User: The target is MPN domain-containing protein.

Target sequence: MKNIKDIPKFDRPREKMDRNGPQALSDIELLAVLLGSGIKGKDVFKVARDILKLVQKDFNGINLKSLKDIDGVGVAKATQIIAAIEFSKRFLIKDKIKITCSNDIVKMTEELKNKKQEYFLTFTLDGAHNLIQKRTVFIGTLNQSLVHPREIFADAITDRAAGIIFVHNHPSGNIEPGKEDISITNKLIEVGKLVGINVVEHIIVSKDGYFSFNEKGMINR

Starting binder sequence: DEAQDERDAAIIDAMLQILRDAIARYEGDPRDAENYELLKDILEEAVIKRRRQLAEWAARYAR

Structure prediction before any mutation:
Amino acid sequence: MKNIKDIPKFDRPREKMDRNGPQALSDIELLAVLLGSGIKGKDVFKVARDILKLVQKDFNGINLKSLKDIDGVGVAKATQIIAAIEFSKRFLIKDKIKITCSNDIVKMTEELKNKKQEYFLTFTLDGAHNLIQKRTVFIGTLNQSLVHPREIFADAITDRAAGIIFVHNHPSGNIEPGKEDISITNKLIEVGKLVGINVVEHIIVSKDGYFSFNEKGMINR
Amino acid sequence: DEAQDERDAAIIDAMLQILRDAIARYEGDPRDAENYELLKDILEEAVIKRRRQLAEWAARYAR
């Protein structure tokens, strides 16, 4: 396919994006939309392919000079690409995920609501409550013999964590904590105090909702 | 970047030192022997993980 006008209307990148969304486009098609057109003797897909090679080699090394070295990429196209990258860095790419309430965690654990086994997860946080790392610690019925503070807090230390959140699910749909859930939570809070990592929260999720230890006053006594 | 990795490593070292200091305070105190052993287990595991982390960092920046 040499030129956009040689492609049926339904297969043209702009029309495809409008109809099926941006996720339906290949990398070359996305670049073609961004570039708009080719140049005399070199269609937009050939220009896009050359840019994709540069992107795949070293995305972080892309600058005006490297783009302008590509045949068919002058000042106008090079500045458009740099502007798109810069805009994305400023507004669309987040360095950190901030956790402000229980619902932020519940939304990040939607997949647990339909699990048939219990999963136990940790979320490590920095001093500003930004997420450092989400981990699945184990799969199976929650009890003290399966929850190992050694591994949990060793990982949290290597994360530089100031705080930690626990999440597990009840496949039954019951959101209320059992005796083991409460006992394990209290143990983890105690260990957290000893190692200098604040246990912020423990959330139980199910298809019927969630239970927050913190909202019930069961974290800080 | 390399400066951020150095700052992160310093934070981990400070946290490990706090843990070592806590362990020393419990040493020989029978009232808290379970916590003493648990803190030692946590320290041992954290040191192993940190060594692995540093080895990965060194391999990434080897030139």

All structures and binding effects discussed here are predicted rather than measured.

Is the interaction with the target likely to be reinforced by N35Y/I42E/Q53S in the binder?

Reply: No, it is predicted to be severely undermined, so the starting sequence remains the working design. Originally, binder N35 rests against target L194, I42 against target R150 and F153, and Q53 hydrogen-bonds to the backbone of target T158. The mutant cannot be placed reliably. Burying a charge beside F153 may be costly, but the three substitutions cannot be judged separately.

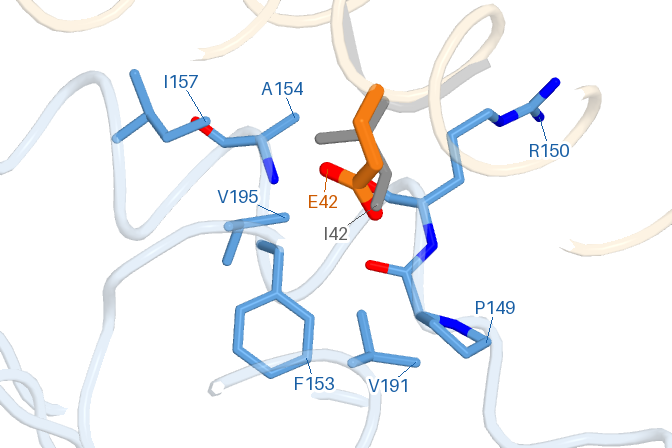
I42E is overlaid on the earlier pose near target P149, R150 and F153, with the old side chain gray, the new one orange and target residues blue. Throughout, dashed lines are the polar contacts of just the one model drawn; some don't hold up in repeat predictions, and the text doesn't count them.

User: Could L16Y boost affinity for the target?

Reply: No, it is predicted to reduce binding, so L16 stays. This first-helix leucine lies against target I157, while the mutant's placement is uncertain. A bulkier ring with a polar hydroxyl may suit that aliphatic contact poorly.

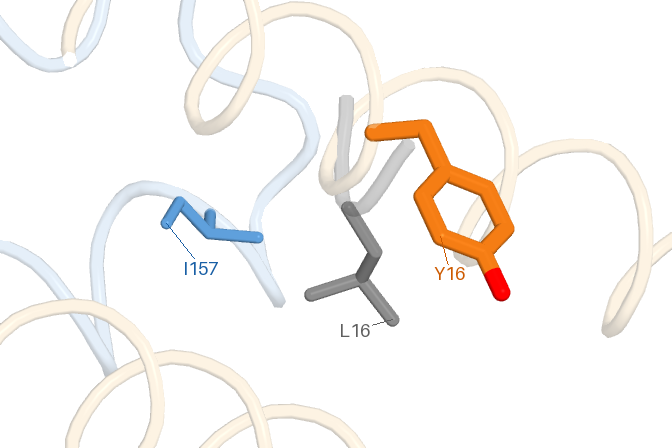
L16Y is overlaid on the earlier pose beside target I157.

User: Is K49W likely to hurt the interaction?

Reply: Yes, it is predicted to hurt badly, and K49 is retained. From the second helix, this lysine forms salt bridges with target E151 and D155 and also contacts A154 and T158. No dependable arrangement emerges with tryptophan, plausibly because it adds bulk and cannot complement those acids.

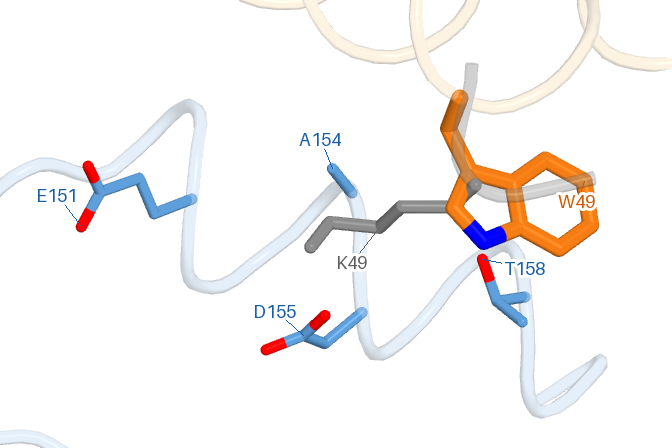
K49W is shown with target E151, A154, D155 and T158.

User: Would you expect L38I to help the binder engage the target?

Reply: Yes, it is expected to help, and it enters the working design. Both side chains contact target P149 and V191 from the second helix. Elsewhere, binder N35 gains a hydrogen bond to target E190, I42 reaches target P149, and E45 forms a salt bridge with target R150, while K49 loses touch with target T158. Branching closer to the backbone may let the helix settle more favorably.

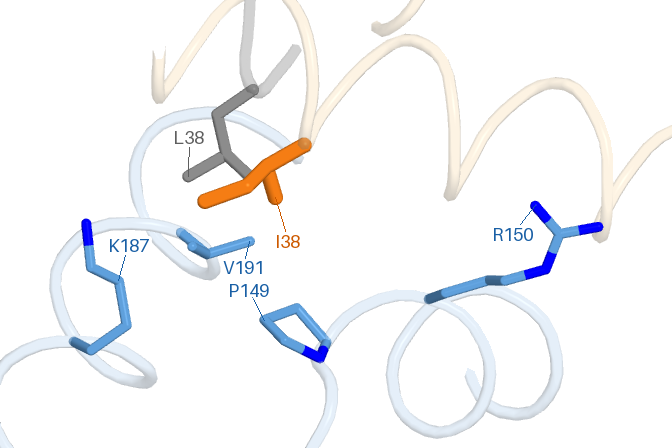
L38I is shown with target P149, R150, K187 and V191.

User: Is D1S/I18R likely to reinforce the interaction?

Reply: Yes, the predicted interaction is stronger, and both substitutions carry forward. Neither aspartate nor serine at the binder's N-terminus makes a lasting contact here. In the first helix, I18 grazes target V195, and R18 grazes both V195 and G196. These faint contacts do not explain the gain or show which substitution matters.

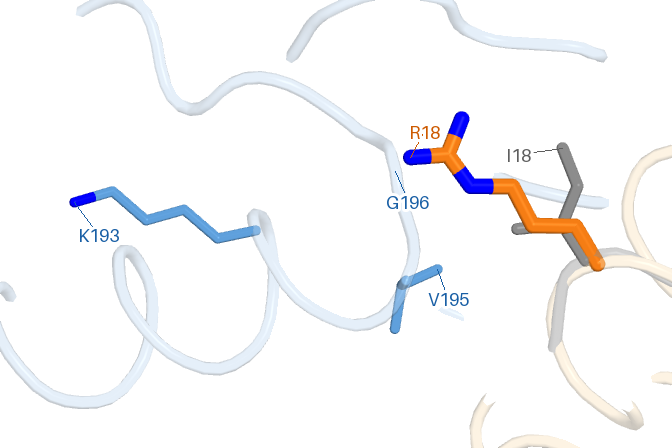
I18R is shown near target K193, V195 and G196, with the old binder overlaid on the new pose.

User: Could N35V/L39K/E44D boost binding?

Reply: No, predicted binding falls sharply, and the mutant is set aside. In the second helix, V35 keeps the contact with target L194 but loses asparagine's hydrogen bonds to target K187 and E190. K39 puts a charged residue against L194 where leucine was, and D44 loses E44's salt bridge with target R150.

Binder Y26, E34 and I38 also lose contacts with target L194, K187 and P149, respectively, although I42 reaches target V195 and Q53 bonds to the target T158 backbone. Lost polar pairings and a charge on a hydrophobic patch could both contribute.

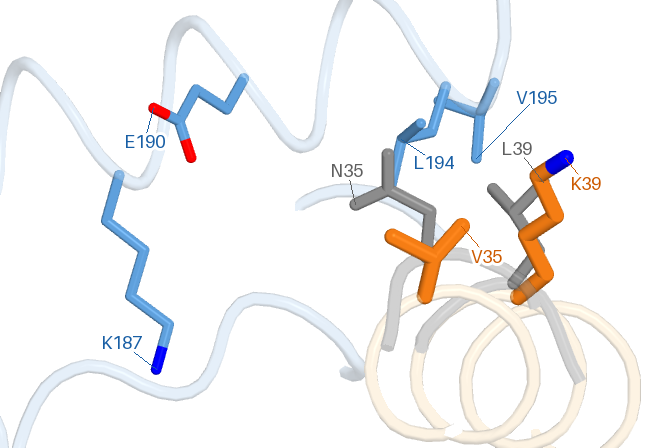
N35V/L39K is shown with target K187, E190, L194 and V195.

User: Is E45K likely to hurt the interaction?

Reply: Yes, it is expected to hurt, so E45 stays. This second-helix glutamate contacts target R150, E151 and A154, forming a salt bridge with R150 despite the like charge of E151. Lysine pairs with E151 instead and leaves R150. Binder K49 then loses its own bridge to E151, and I38 loses target P149. The new pairing seems to come at the expense of more useful ones.

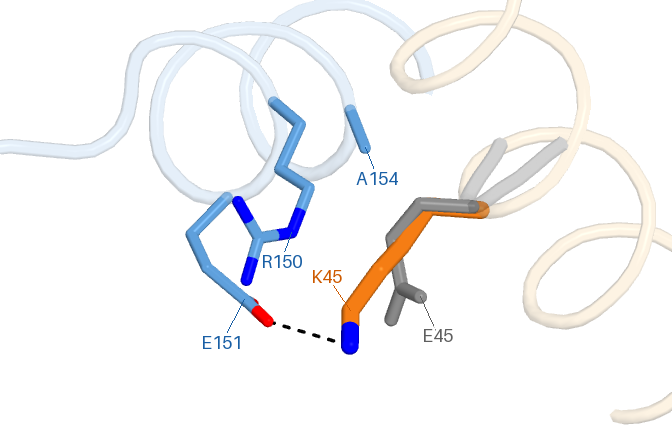
E45K is shown with target R150, E151 and A154.

User: Would you expect L19I/L39Y/I42Y to help engagement?

Reply: No, it is predicted to hinder engagement greatly, and none of it is kept. Binder L19 only brushes target I157 and V195, whereas L39 sits against target L194 and I42 against target P149, R150 and F153. The mutant has no clear binding position. Two tyrosines may crowd the second helix's contact face, though no single substitution can be blamed.

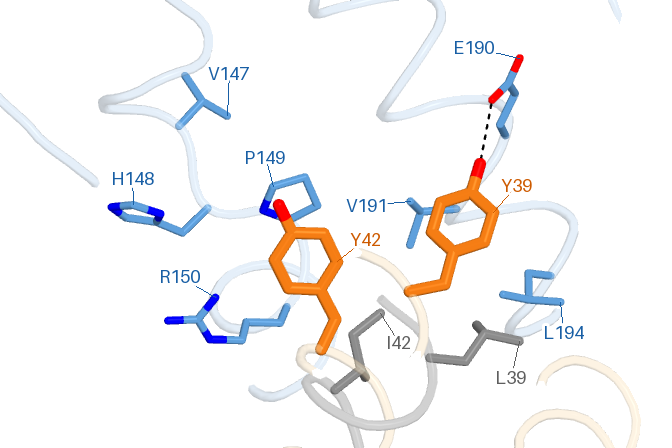
L39Y/I42Y is shown with target residues including P149, R150, V191 and L194.

User: Is the interaction likely to be reinforced by I12H?

Reply: No, it is predicted to weaken, so I12 remains. This first-helix isoleucine contacts target T158 and R160. Histidine keeps both and adds target I157, so lost contacts are not the explanation. Its flat, more polar ring may simply fit less well than a branched hydrocarbon.

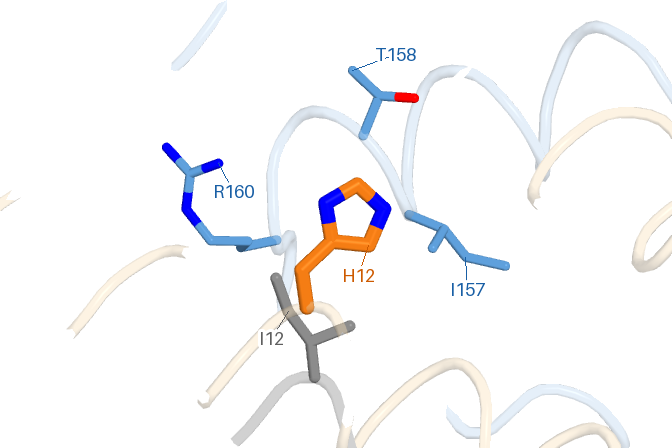
I12H is shown with target I157, T158 and R160.

User: Could Y26L boost affinity?

Reply: Yes, predicted binding improves, and L26 joins the working design. Tyrosine at this first-helix position leans on target L194, whereas leucine only skims it. The contacts do not account for the improvement.

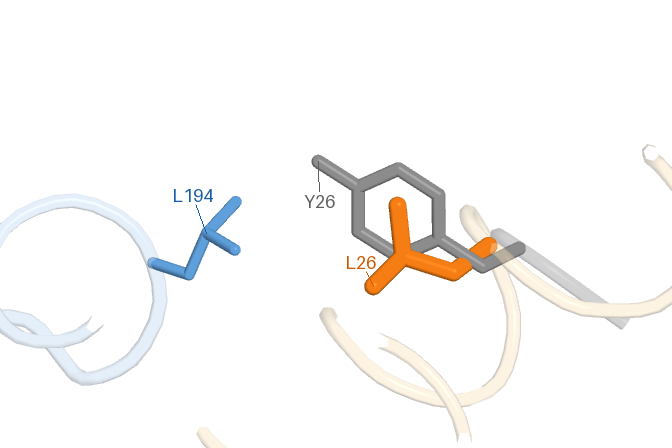
Y26L is shown beside target L194.

User: Is R63Q likely to hurt the interaction?

Reply: No, the predicted interaction stays about the same, and the working design is unchanged. Neither arginine nor glutamine at the binder's C-terminus holds a persistent contact with the target.

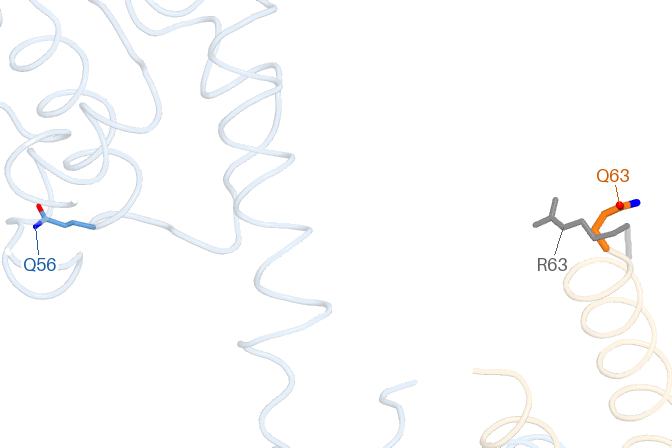
R63Q is shown with target Q56.

User: Would you expect R18E/R50H/R63Q to help the binder engage?

Reply: Yes, it is expected to help, and all three are adopted. Binder positions 18 and 63 have no stable target contact on either side of this comparison. In the second helix, H50 lightly touches target T158, where R50 has no lasting partner, and binder L26 now settles against target L194.

R63Q alone changes little, which points toward the other substitutions or the combination. Since both arginine and glutamate at position 18 appear in improved mutants, a specific charge pairing there seems unlikely.

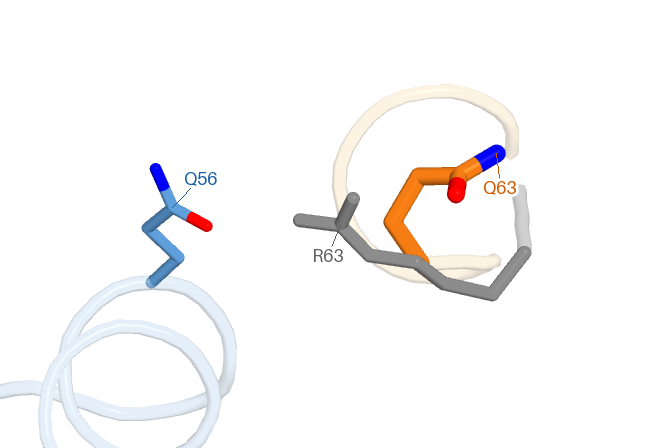
The R63Q substitution of this mutant is shown with target Q56.

User: Is E2Q likely to reinforce the interaction?

Reply: No, the prediction leaves it much as it is, so E2 stays. Neither residue engages the target consistently from the start of the first helix. Binder L26 loses its contact with target L194 at no evident cost.

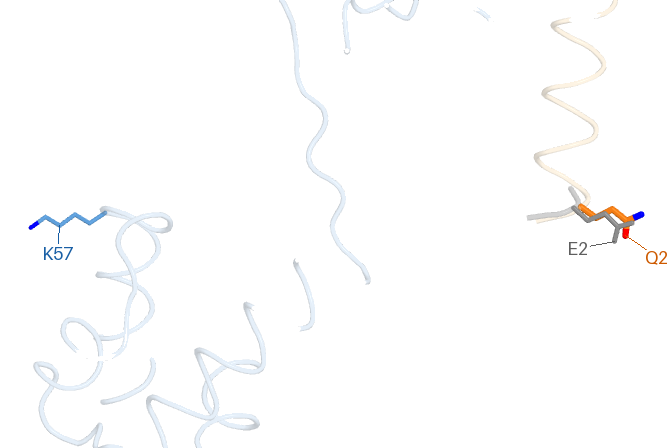
E2Q is shown with target K57.

User: Could Y61R boost binding?

Reply: No, computed binding stays about level, and Y61 is retained. Neither side chain finds a regular target partner from this spot late in the second helix. Binder Q53 gains a hydrogen bond to the target T158 backbone while L26 slips from target L194, with no clear net effect.

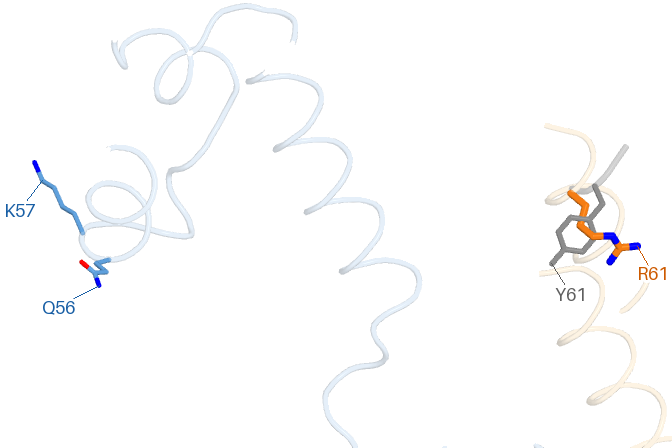
Y61R is shown with target Q56 and K57.

User: Is S1G/E45D/K49G likely to hurt the interaction?

Reply: Yes, a large loss is predicted, so the working design stands. In that design, binder S1 touches target N60, E45 pairs with target R150, and K49 pairs with target E151 and D155. The mutant's position is unresolved. Glycine at 49 cannot form those bridges and may loosen the helix, while aspartate at 45 has a shorter reach. This agrees with the single substitutions at 45 and 49, though the individual shares are unknown.

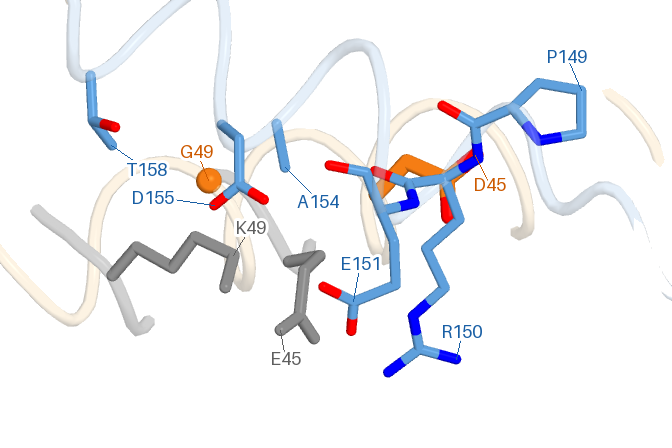
E45D/K49G is overlaid on the earlier pose near target R150, E151, A154 and D155.

User: Would you expect M15G to help engagement?

Reply: No, it is expected to hinder engagement severely, and M15 stays. This methionine extends from the first helix to target I157, R160 and I197. Without it, no reliable complex is modelled. Glycine probably leaves that surface uncovered and may also destabilize the helix.

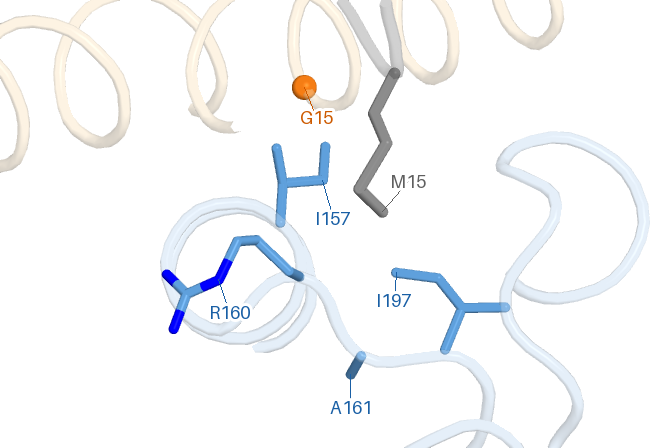
M15G is overlaid on the earlier pose near target I157, R160, A161 and I197.

User: Is the interaction likely to be reinforced by M15W/D41R?

Reply: No, it is predicted to be far weaker, and neither substitution is kept. Binder M15 fits against target I157, R160 and I197, and D41 in the second helix lies against target R150. The mutant's contacts cannot be assigned with confidence. Tryptophan may be too bulky for methionine's place, and arginine may repel R150, but either could dominate.

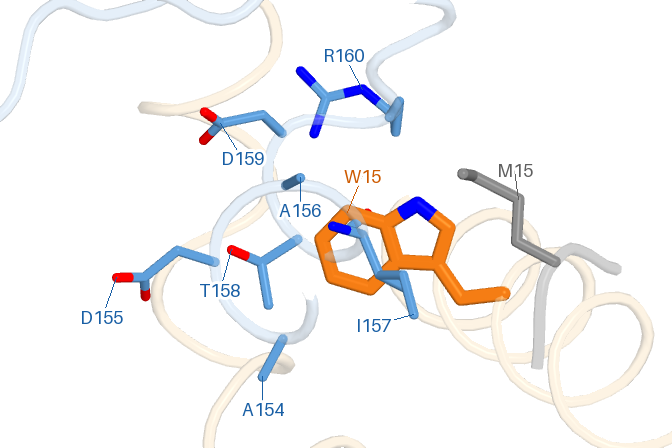
M15W is overlaid on the earlier pose beside the target stretch from A154 to R160.

User: Which design comes out best overall?

Reply: It is the working design carrying D1S/I18E/Y26L/L38I/R50H/R63Q. It is predicted to bind far better than the starting sequence, and its interface is modelled with confidence.

Final sequence: SEAQDERDAAIIDAMLQELRDAIARLEGDPRDAENYEILKDILEEAVIKHRRQLAEWAARYAQ

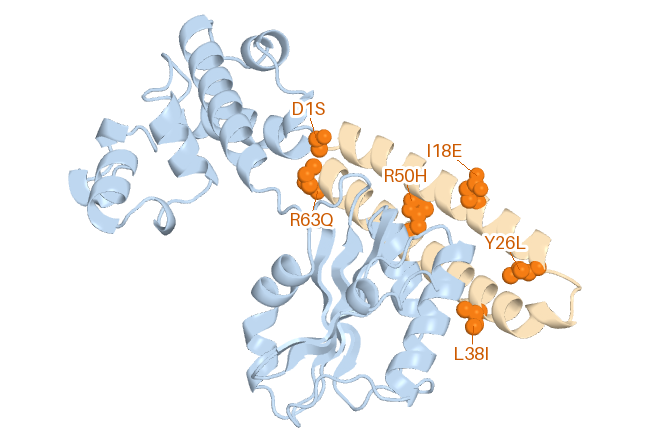
The whole final complex shows the target in pale blue and the binder in pale orange, with side chains that differ from the start as orange spheres.

User: What does this target want from a binder?

Reply: The predictions favor two helices presenting aliphatic side chains, bordered by matched polar groups. On the first helix, binder I12, M15 and L16 cover the target patch formed by I157, T158, R160 and I197, and each does better than its single replacement. Binder I11 and the acidic D8 also meet target R160, though neither is varied.

On the second helix, isoleucine is favored over leucine at 38, against target P149 and V191. Binder L39 covers target L194 and V195, I42 meets target P149, R150 and F153, and the small A46 lies against target A154 and I157. Around these, the predictions favor glutamate at 45 for target R150 and lysine at 49 for target E151 and D155. Binder E34 and N35 supply polar partners for the target's K187 and E190 region, though their separate value is untested. At the edge, leucine is favored over tyrosine at binder position 26.

The predictions argue against rings at binder positions 12, 16 and 49, removing the side chain at 15, and reversing the charge at 45. Charges or tyrosines at 39 and 42, tryptophan at 15 and arginine at 41 also look unfavorable, but that evidence comes only from combined substitutions. Single substitutions at 2, 61 and 63 make little predicted difference.